Engineer: The target is a bacterial response regulatory domain-containing protein: MHRILIVSEEEFLCDVIRLSLAGMRADVRCAPGVAAMERLSRRMLFDLVIVVGTSLFFSGRDVVRILRPPGLRKPLVYVVAWQQAEQSVLSLLECGVDQYLTFPVSLQRLRMKVANDLNRQL

The starting nanobody, numbered sequentially along its chain, is: QVKLEESGGGLVQAGGSLRLSCAASGRTSILVRMGWFRQTPGKERELVAAIYLDSGSTHYADSVKGRFTISRDNAKSTVYLQMNSLKPEDTAVYYCAADTPFGFNSYWGPGTQVTVSS

This is the structural model for those sequences.
Amino acid sequence: MHRILIVSEEEFLCDVIRLSLAGMRADVRCAPGVAAMERLSRRMLFDLVIVVGTSLFFSGRDVVRILRPPGLRKPLVYVVAWQQAEQSVLSLLECGVDQYLTFPVSLQRLRMKVANDLNRQL
Amino acid sequence: QVKLEESGGGLVQAGGSLRLSCAASGRTSILVRMGWFRQTPGKERELVAAIYLDSGSTHYADSVKGRFTISRDNAKSTVYLQMNSLKPEDTAVYYCAADTPFGFNSYWGPGTQVTVSS
Repeated sequence: MHRILIVSEEEFLCDVIRLSLAGMRADVRCAPGVAAMERLSRRMLFDLVIVVGTSLFFSGRDVVRILRPPGLRKPLVYVVAWQQAEQSVLSLLECGVDQYLTFPVSLQRLRMKVANDLNRQL
Repeated sequence: QVKLEESGGGLVQAGGSLRLSCAASGRTSILVRMGWFRQTPGKERELVAAIYLDSGSTHYADSVKGRFTISRDNAKSTVYLQMNSLKPEDTAVYYCAADTPFGFNSYWGPGTQVTVSS
């Protein structure tokens, strides 16, 4: 059973993503922000963290820096956000973000990517 | 539209204190986070401190932890940065910033100079 954390300031967006992952063999949790994410991360390990949106103050780069110990590949970090400039997306990927997906158009792709990345045999 | 305006910058001796203020005006109800960045010439802006306006949760750069405190007054749409035990390395232009979750909008103030002398 995989553990997935969704970090979203908007409860509705967390609920949408949780529903897109329904029926997977995974425990899916939500955190409303960085503080809750950090508290949960002290008590459990996640296989995947999905960050909804970007901001000046918090991004998928910050999740990689905070949660992924040097030399480890987990948790995987996805960013799901509205369409952005190509250079901004490339910058996130260069900093260790594993996937960037456009919301909401990419929700079916999100489910597929999650299944592939967590299982490797699907 | 949102406008941000900083105040409180100036010249101070090392070891001293300053308090910066950032007043937000306009459609301030759309803001979810505010904070402070700083920049020295030739370098990128770096995050100093941030606060979530609803919960009051705060985050600080390692270089300022324990010395700087960010706080908010939601009734005045204002955030503050209390800067104690200032060092010459804190010399920079300090910018107030804010952003929103839905509009992907960010807002910046014009900046205020902080100079810490030996």

Where do they meet?

Analyst: Mainly at the target's loop residues Glu9, Glu10, Ser55, Leu56, Phe57 and Trp82. Every structure and outcome here is computed, not measured. Each design is compared with the reference, the best one so far.

Engineer: The first design is Asp99Tyr/Ser106Thr, in CDR3. Asp99 hydrogen-bonds to the target's Ser55 and Leu56 backbone and touches Phe57; Ser106 rests against Leu56. Is binding predicted to strengthen or weaken?

Analyst: To weaken, with no reliable pose. Tyrosine may be too bulky to preserve those hydrogen bonds, though either substitution could be responsible.

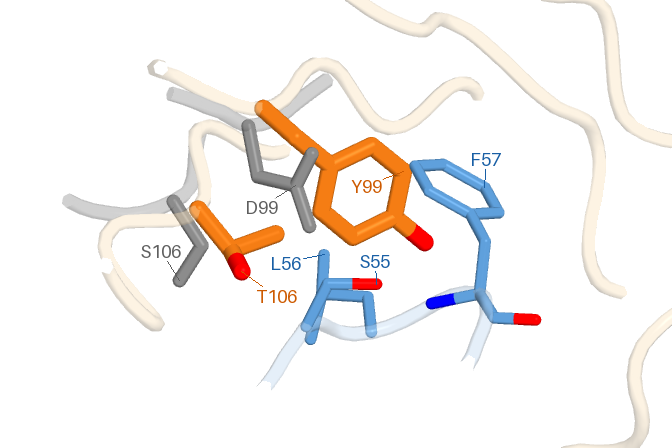
Asp99Tyr/Ser106Thr overlaid on the reference pose near Ser55, Leu56 and Phe57, with old side chains gray, new ones orange and target residues blue. Dashes in these pictures mark polar contacts in a single prediction; the description keeps to bonds found in a majority of the models.

Engineer: Is binding better after Ser106Asn alone, beside the target's Leu56?

Analyst: No, it is predicted to be unchanged. Asn106 keeps that contact and the binder's Asp99 also reaches Leu56. Another small polar residue apparently fits.

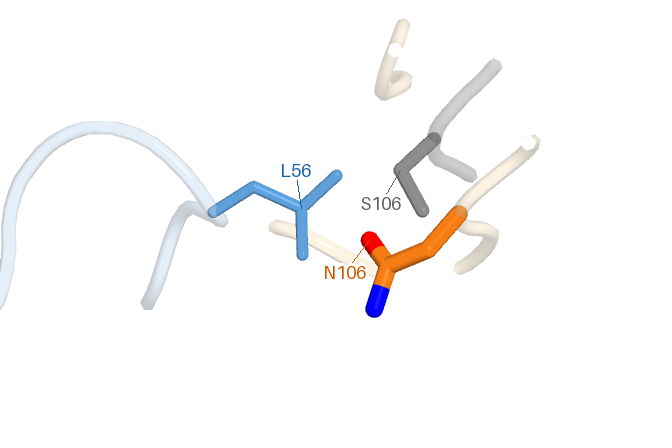
Ser106Asn beside the target's Leu56.

Engineer: Phe104Arg/Ser106Arg replaces CDR3 residues touching the target's Trp82 and Leu56, respectively. Would it outcompete the reference?

Analyst: It is predicted to lose, and its placement is uncertain. Two long, charged side chains may crowd these hydrophobic residues, but their effects can't be separated.

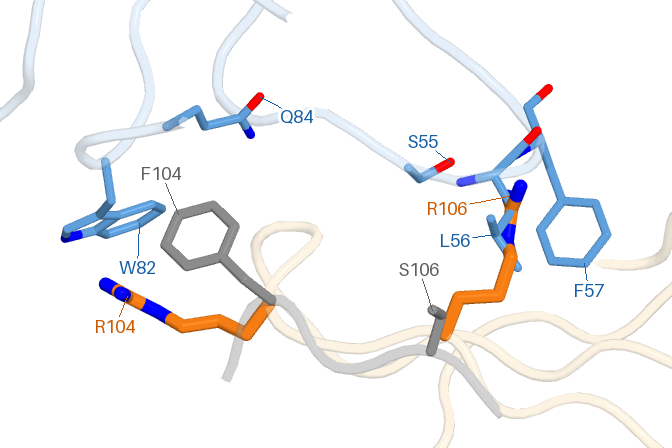
Phe104Arg/Ser106Arg overlaid on the reference pose near the target's Leu56 and Trp82.

Engineer: In CDR1, Arg33 forms a salt bridge with the target's Glu9, hydrogen-bonds to Ser55 and touches Phe57. What does Arg33Phe do?

Analyst: It weakens predicted binding and leaves no dependable pose. Phenylalanine can supply neither the charge nor the hydrogen bond, which probably explains the loss.

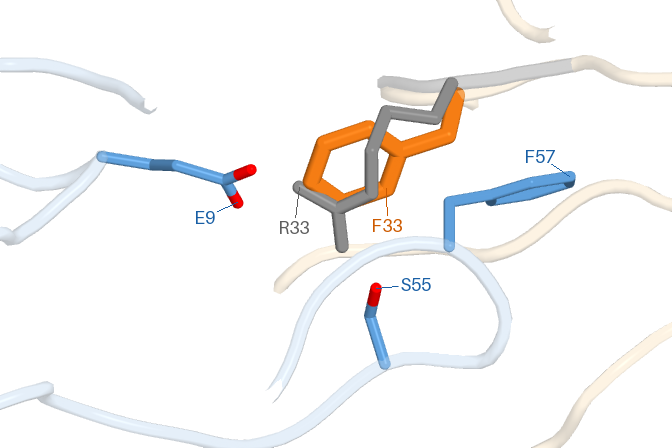
Arg33Phe overlaid on the reference pose near the target's Glu9, Ser55 and Phe57.

Engineer: Asp99Gln/Pro101Tyr changes the hydrogen-bond partner of the target's Ser55 and Leu56, plus a CDR3 proline grazing Glu9 and Glu10. Is binding better?

Analyst: It's predicted to be worse, with no trustworthy pose. Losing either the carboxylate or proline's rigidity could unsettle the loop.

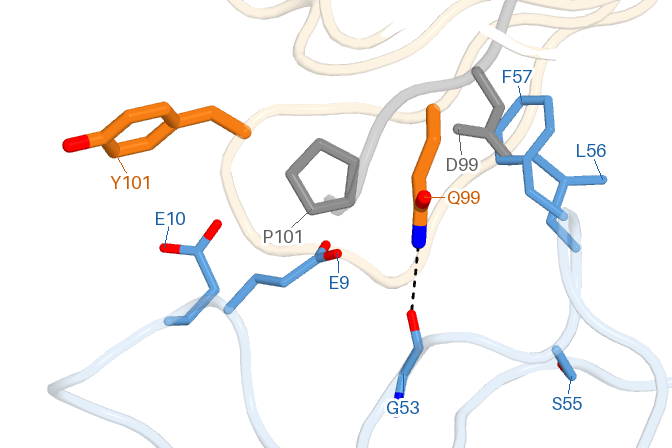
Asp99Gln/Pro101Tyr near the target's Glu9, Glu10, Ser55 and Leu56.

Engineer: Phe104Asn removes the ring lying against the target's Trp82. Would it beat the reference?

Analyst: Plausibly not; they look evenly matched in the model. Asn104 still touches Trp82, suggesting that an aromatic partner is unnecessary.

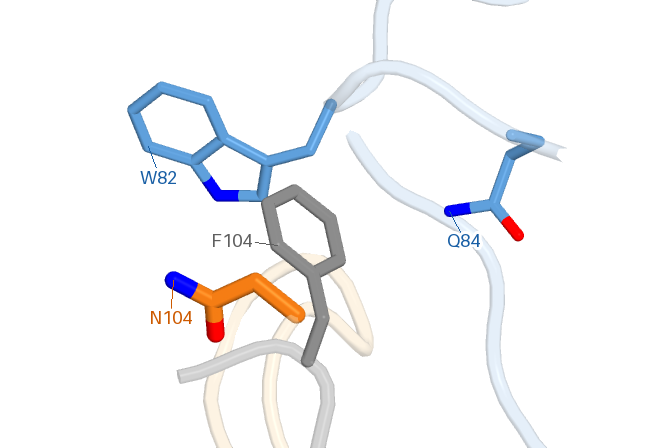
Phe104Asn near the target's Trp82 and Gln84.

Engineer: Does Phe104Met, at that same Trp82 contact, strengthen or weaken binding?

Analyst: Neither; predicted binding stays about the same. Met104 keeps the contact, so a flexible hydrophobic chain seems to serve as well as the ring.

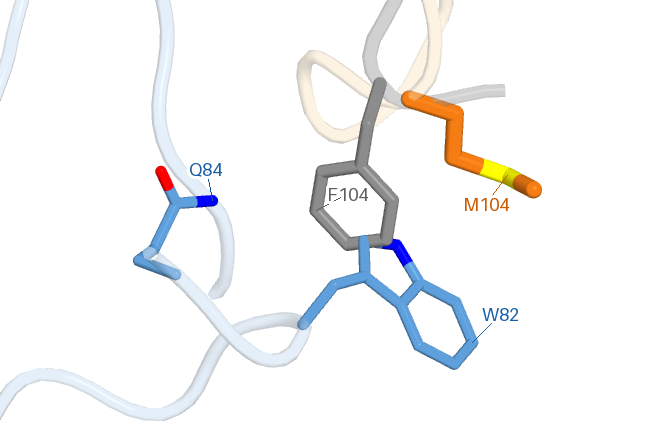
Phe104Met near the target's Trp82 and Gln84.

Engineer: Is binding better after Ser106Pro, next to the target's Leu56?

Analyst: No, it's predicted to be worse, and the pose is unresolved. Proline restricts the backbone and lacks an amide hydrogen, so it may distort the end of CDR3 where serine and asparagine do not.

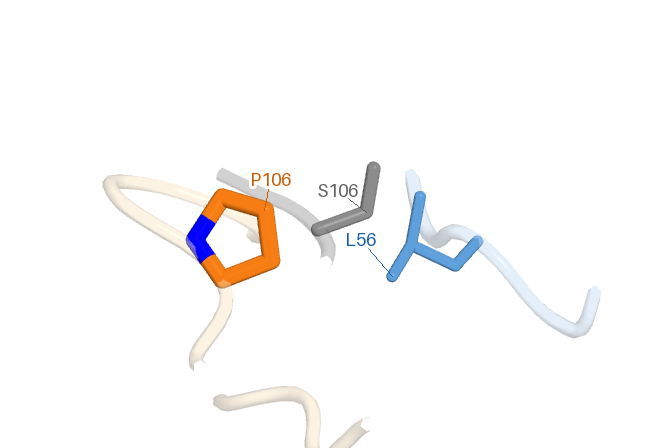
Ser106Pro beside the target's Leu56.

Engineer: Would Phe104Lys, again replacing the ring against the target's Trp82, outcompete the reference?

Analyst: Yes, it is predicted to, and it becomes the reference. Lys104 still touches Trp82, while the binder's Phe102 gains contacts with the target's Glu9 and Gly53. Lysine can lay its chain and charge against an aromatic ring, but asparagine and methionine also reach Trp82, so the gain may come from CDR3 settling differently.

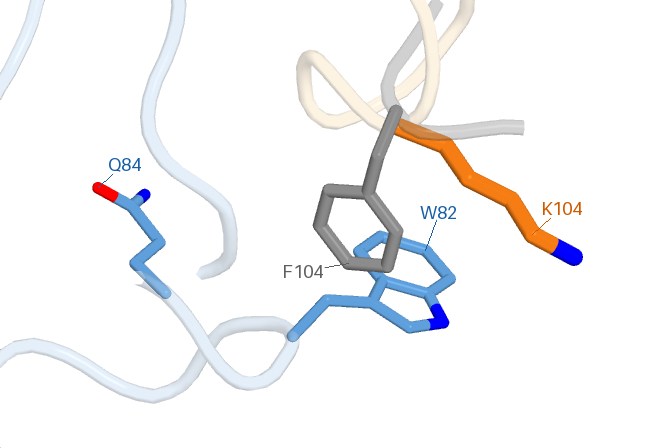
Phe104Lys near the target's Trp82 and Gln84.

Engineer: Next is Tyr52Asp/Asp99Leu. The binder's Tyr52, in CDR2, now only brushes the target's Glu9 and Phe58; Asp99 still hydrogen-bonds to Ser55 and Leu56. Stronger or weaker?

Analyst: Predicted binding is far weaker, with no credible pose. Leucine's side chain cannot hydrogen-bond, and Asp52 may repel Glu9. Either could matter.

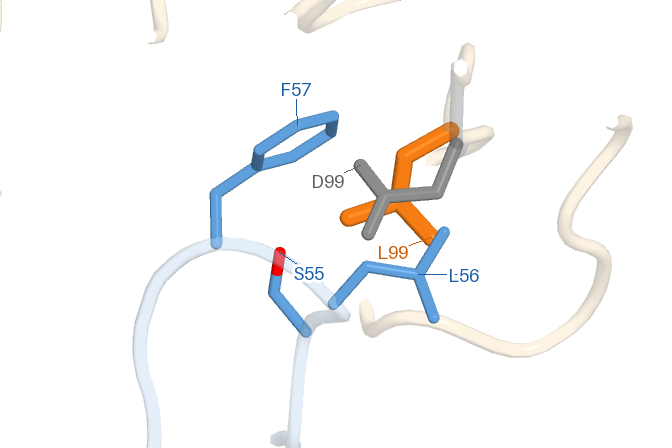
Asp99Leu overlaid on the reference pose near the target's Ser55, Leu56 and Phe57.

Engineer: In His59Ile/Phe102Asp, CDR2's His59 touches the target's Val34. Phe102 lies against the target's Glu9, Glu10, Leu13, Val52 and Gly53, its backbone hydrogen-bonding to Glu9 and Thr54. Is binding better?

Analyst: Yes, far better in the prediction, making this the reference. Asp102 keeps those backbone bonds, adds hydrogen bonds to the target's Ser8 and Glu9 backbone, and touches Val52 and Trp82. The binder's Gly103 gains a backbone bond to Thr54, and Pro101 settles against Glu10. Ile59 lightly meets Phe57. The added hydrogen bonds plausibly outweigh the nearby negative charge of Glu9, but neither substitution is tested alone.

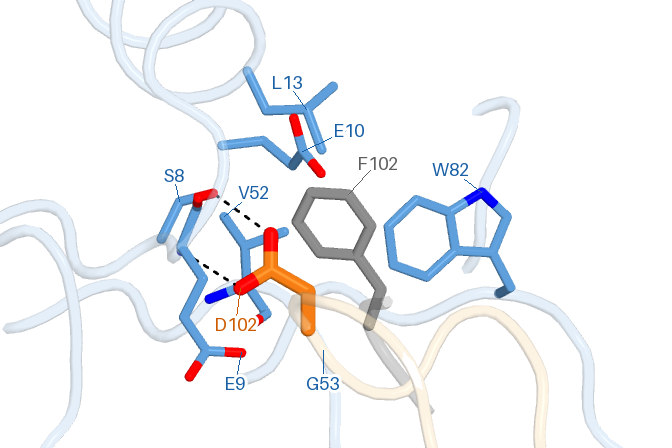
Phe102Asp among the target's Ser8, Glu9, Val52 and Trp82.

Engineer: Ala98, in CDR3, only skims the target's Leu56 and Phe57. Would Ala98Ile outcompete the reference?

Analyst: No, it is predicted to lose badly, with no settled pose. The old contacts explain little; a branched side chain may disturb the base of the loop.

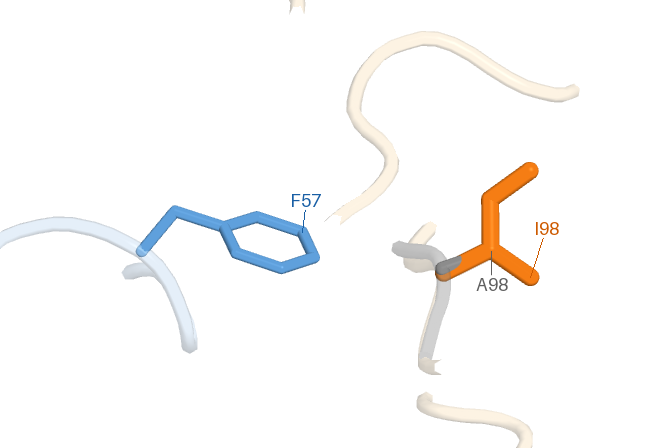
Ala98Ile overlaid on the reference pose near the target's Phe57.

Engineer: Gly35, in CDR1, sits just within reach of the target's Phe57. Does Gly35Tyr strengthen or weaken binding?

Analyst: It is predicted to weaken it greatly, and the complex has no reliable arrangement. Tyrosine probably fills the space that glycine leaves for Phe57.

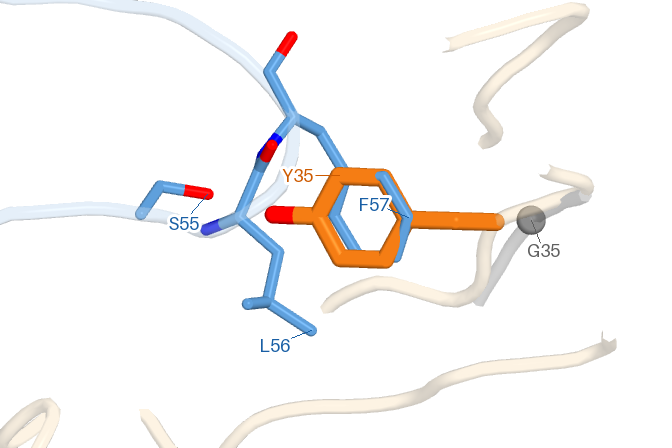
Gly35Tyr overlaid on the reference pose near the target's Leu56 and Phe57.

Engineer: Ala97, at the start of CDR3, lies against the target's Phe57. Is binding better after Ala97Phe?

Analyst: It's predicted to be much worse, without a dependable pose. The added ring likely competes with Phe57 for the same room.

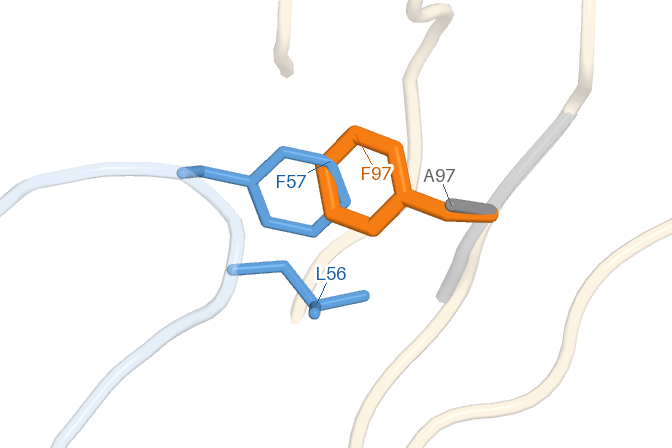
Ala97Phe overlaid on the reference pose near the target's Leu56 and Phe57.

Engineer: Asp99Glu lengthens the residue bonded to the target's Ser55 and Leu56 backbone and touching Phe57. Would it beat the reference?

Analyst: Yes, the prediction favors it, and it becomes the reference. Glu99 keeps those interactions and also lies against Ser55. The binder's Arg33 loses its hydrogen bond to Ser55, and Gly103 its bond to Thr54. The longer reach may seat the carboxylate well enough to compensate.

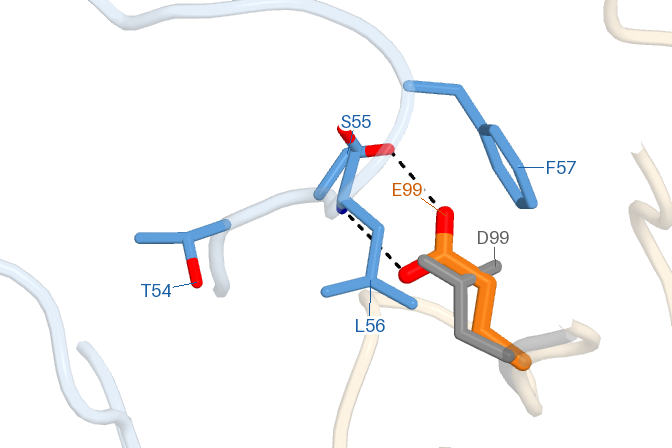
Asp99Glu beside the target's Ser55, Leu56 and Phe57.

Engineer: Does Tyr52His, where the binder grazes the target's Glu9 and Phe58, strengthen or weaken binding?

Analyst: Neither; predicted binding holds about level. His52 only brushes Glu9, so both rings seem peripheral.

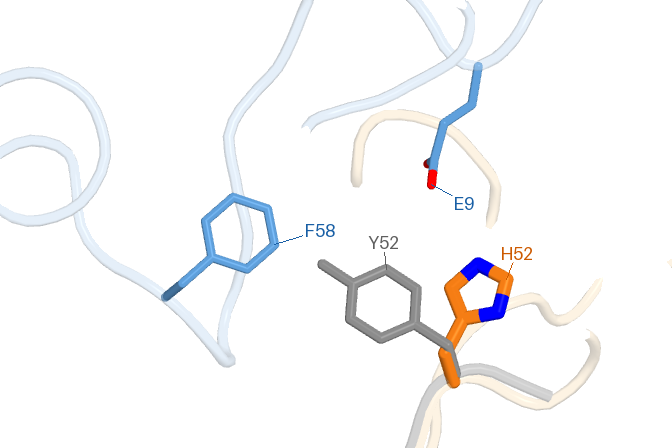
Tyr52His near the target's Glu9 and Phe58.

Engineer: Is binding better after Ala97Pro, against the target's Phe57?

Analyst: No, it is predicted to be unchanged. Pro97 touches both Leu56 and Phe57. It seems compact enough to fit, unlike phenylalanine, but the extra contact brings no clear benefit.

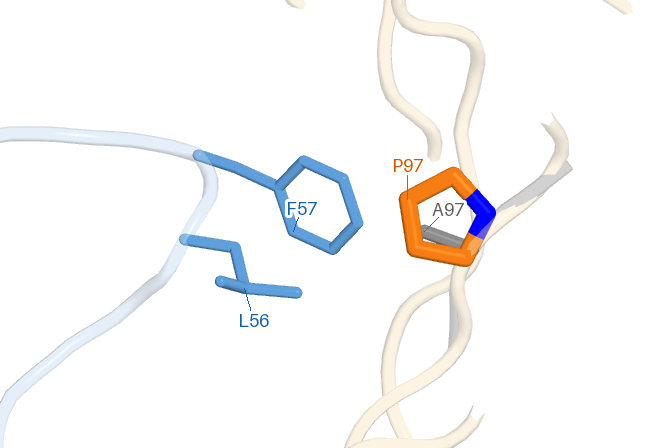
Ala97Pro beside the target's Leu56 and Phe57.

Engineer: Glu99Asp/Pro101Phe shortens the partner of the target's Ser55 and Leu56 and replaces the proline against Glu9 and Glu10. Would it outcompete the reference?

Analyst: No, it is predicted to lose by a wide margin. Asp99 keeps the Leu56 backbone bond but lacks the one to Ser55, and Phe101 touches Glu10 but not Glu9. The drop exceeds the earlier gap between aspartate and glutamate, suggesting that replacing the proline adds to the cost.

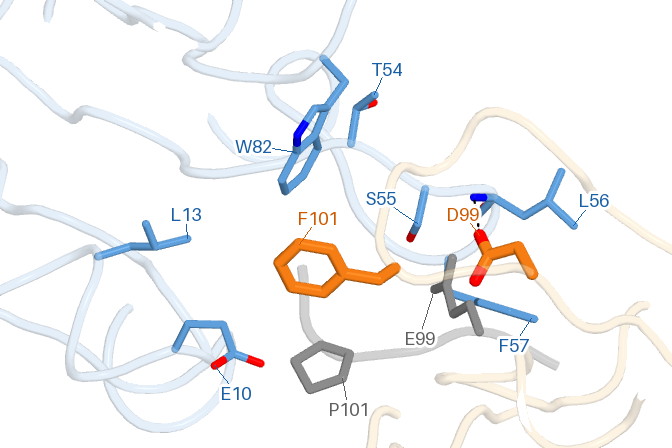
Glu99Asp/Pro101Phe near the target's Glu10, Ser55, Leu56 and Phe57.

Engineer: Which design comes out best overall?

Analyst: His59Ile/Asp99Glu/Phe102Asp/Phe104Lys, which has a confidently modeled interface and is predicted to bind far better than the starting nanobody. Its sequence is: QVKLEESGGGLVQAGGSLRLSCAASGRTSILVRMGWFRQTPGKERELVAAIYLDSGSTIYADSVKGRFTISRDNAKSTVYLQMNSLKPEDTAVYYCAAETPDGKNSYWGPGTQVTVSS

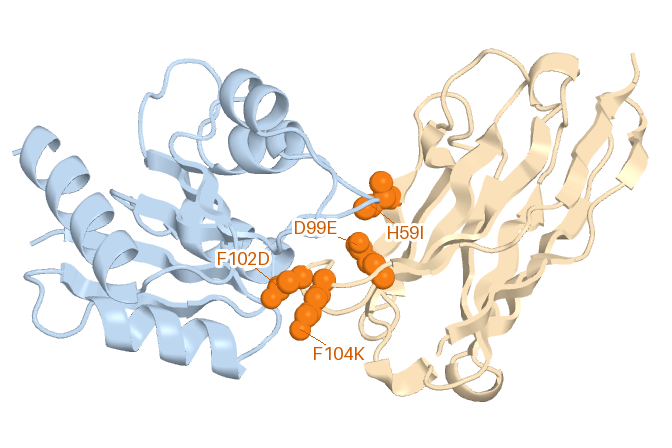
The final complex, with the target pale blue, the binder pale orange and side chains that differ from the start as orange spheres.

Engineer: So what does this target want from a binder?

Analyst: The predictions favor a roomy hydrophobic cradle for its Leu56 and Phe57, formed by the binder's Phe37, Leu47, Ala50, Ala97 and Trp108. Binder positions 35, 97 and 98 do best kept small, and 106 accepts serine or asparagine.

Around that cradle, they favor precise polar contacts: Arg33 pairing with the target's Glu9, and a carboxylate at 99, preferably glutamate, bonding to Ser55 and the Leu56 backbone. Asp102 bonds to the target's Ser8 and Glu9 backbone, though its benefit is seen only together with Ile59. Against the target's Trp82, position 104 tolerates several side chains, with lysine preferred.

They disfavor bulk near the target's Phe57, loss of Arg33 and proline at 106. Designs with an uncharged residue at 99 or an aromatic replacing Pro101 also fare worse, though always with a second substitution present.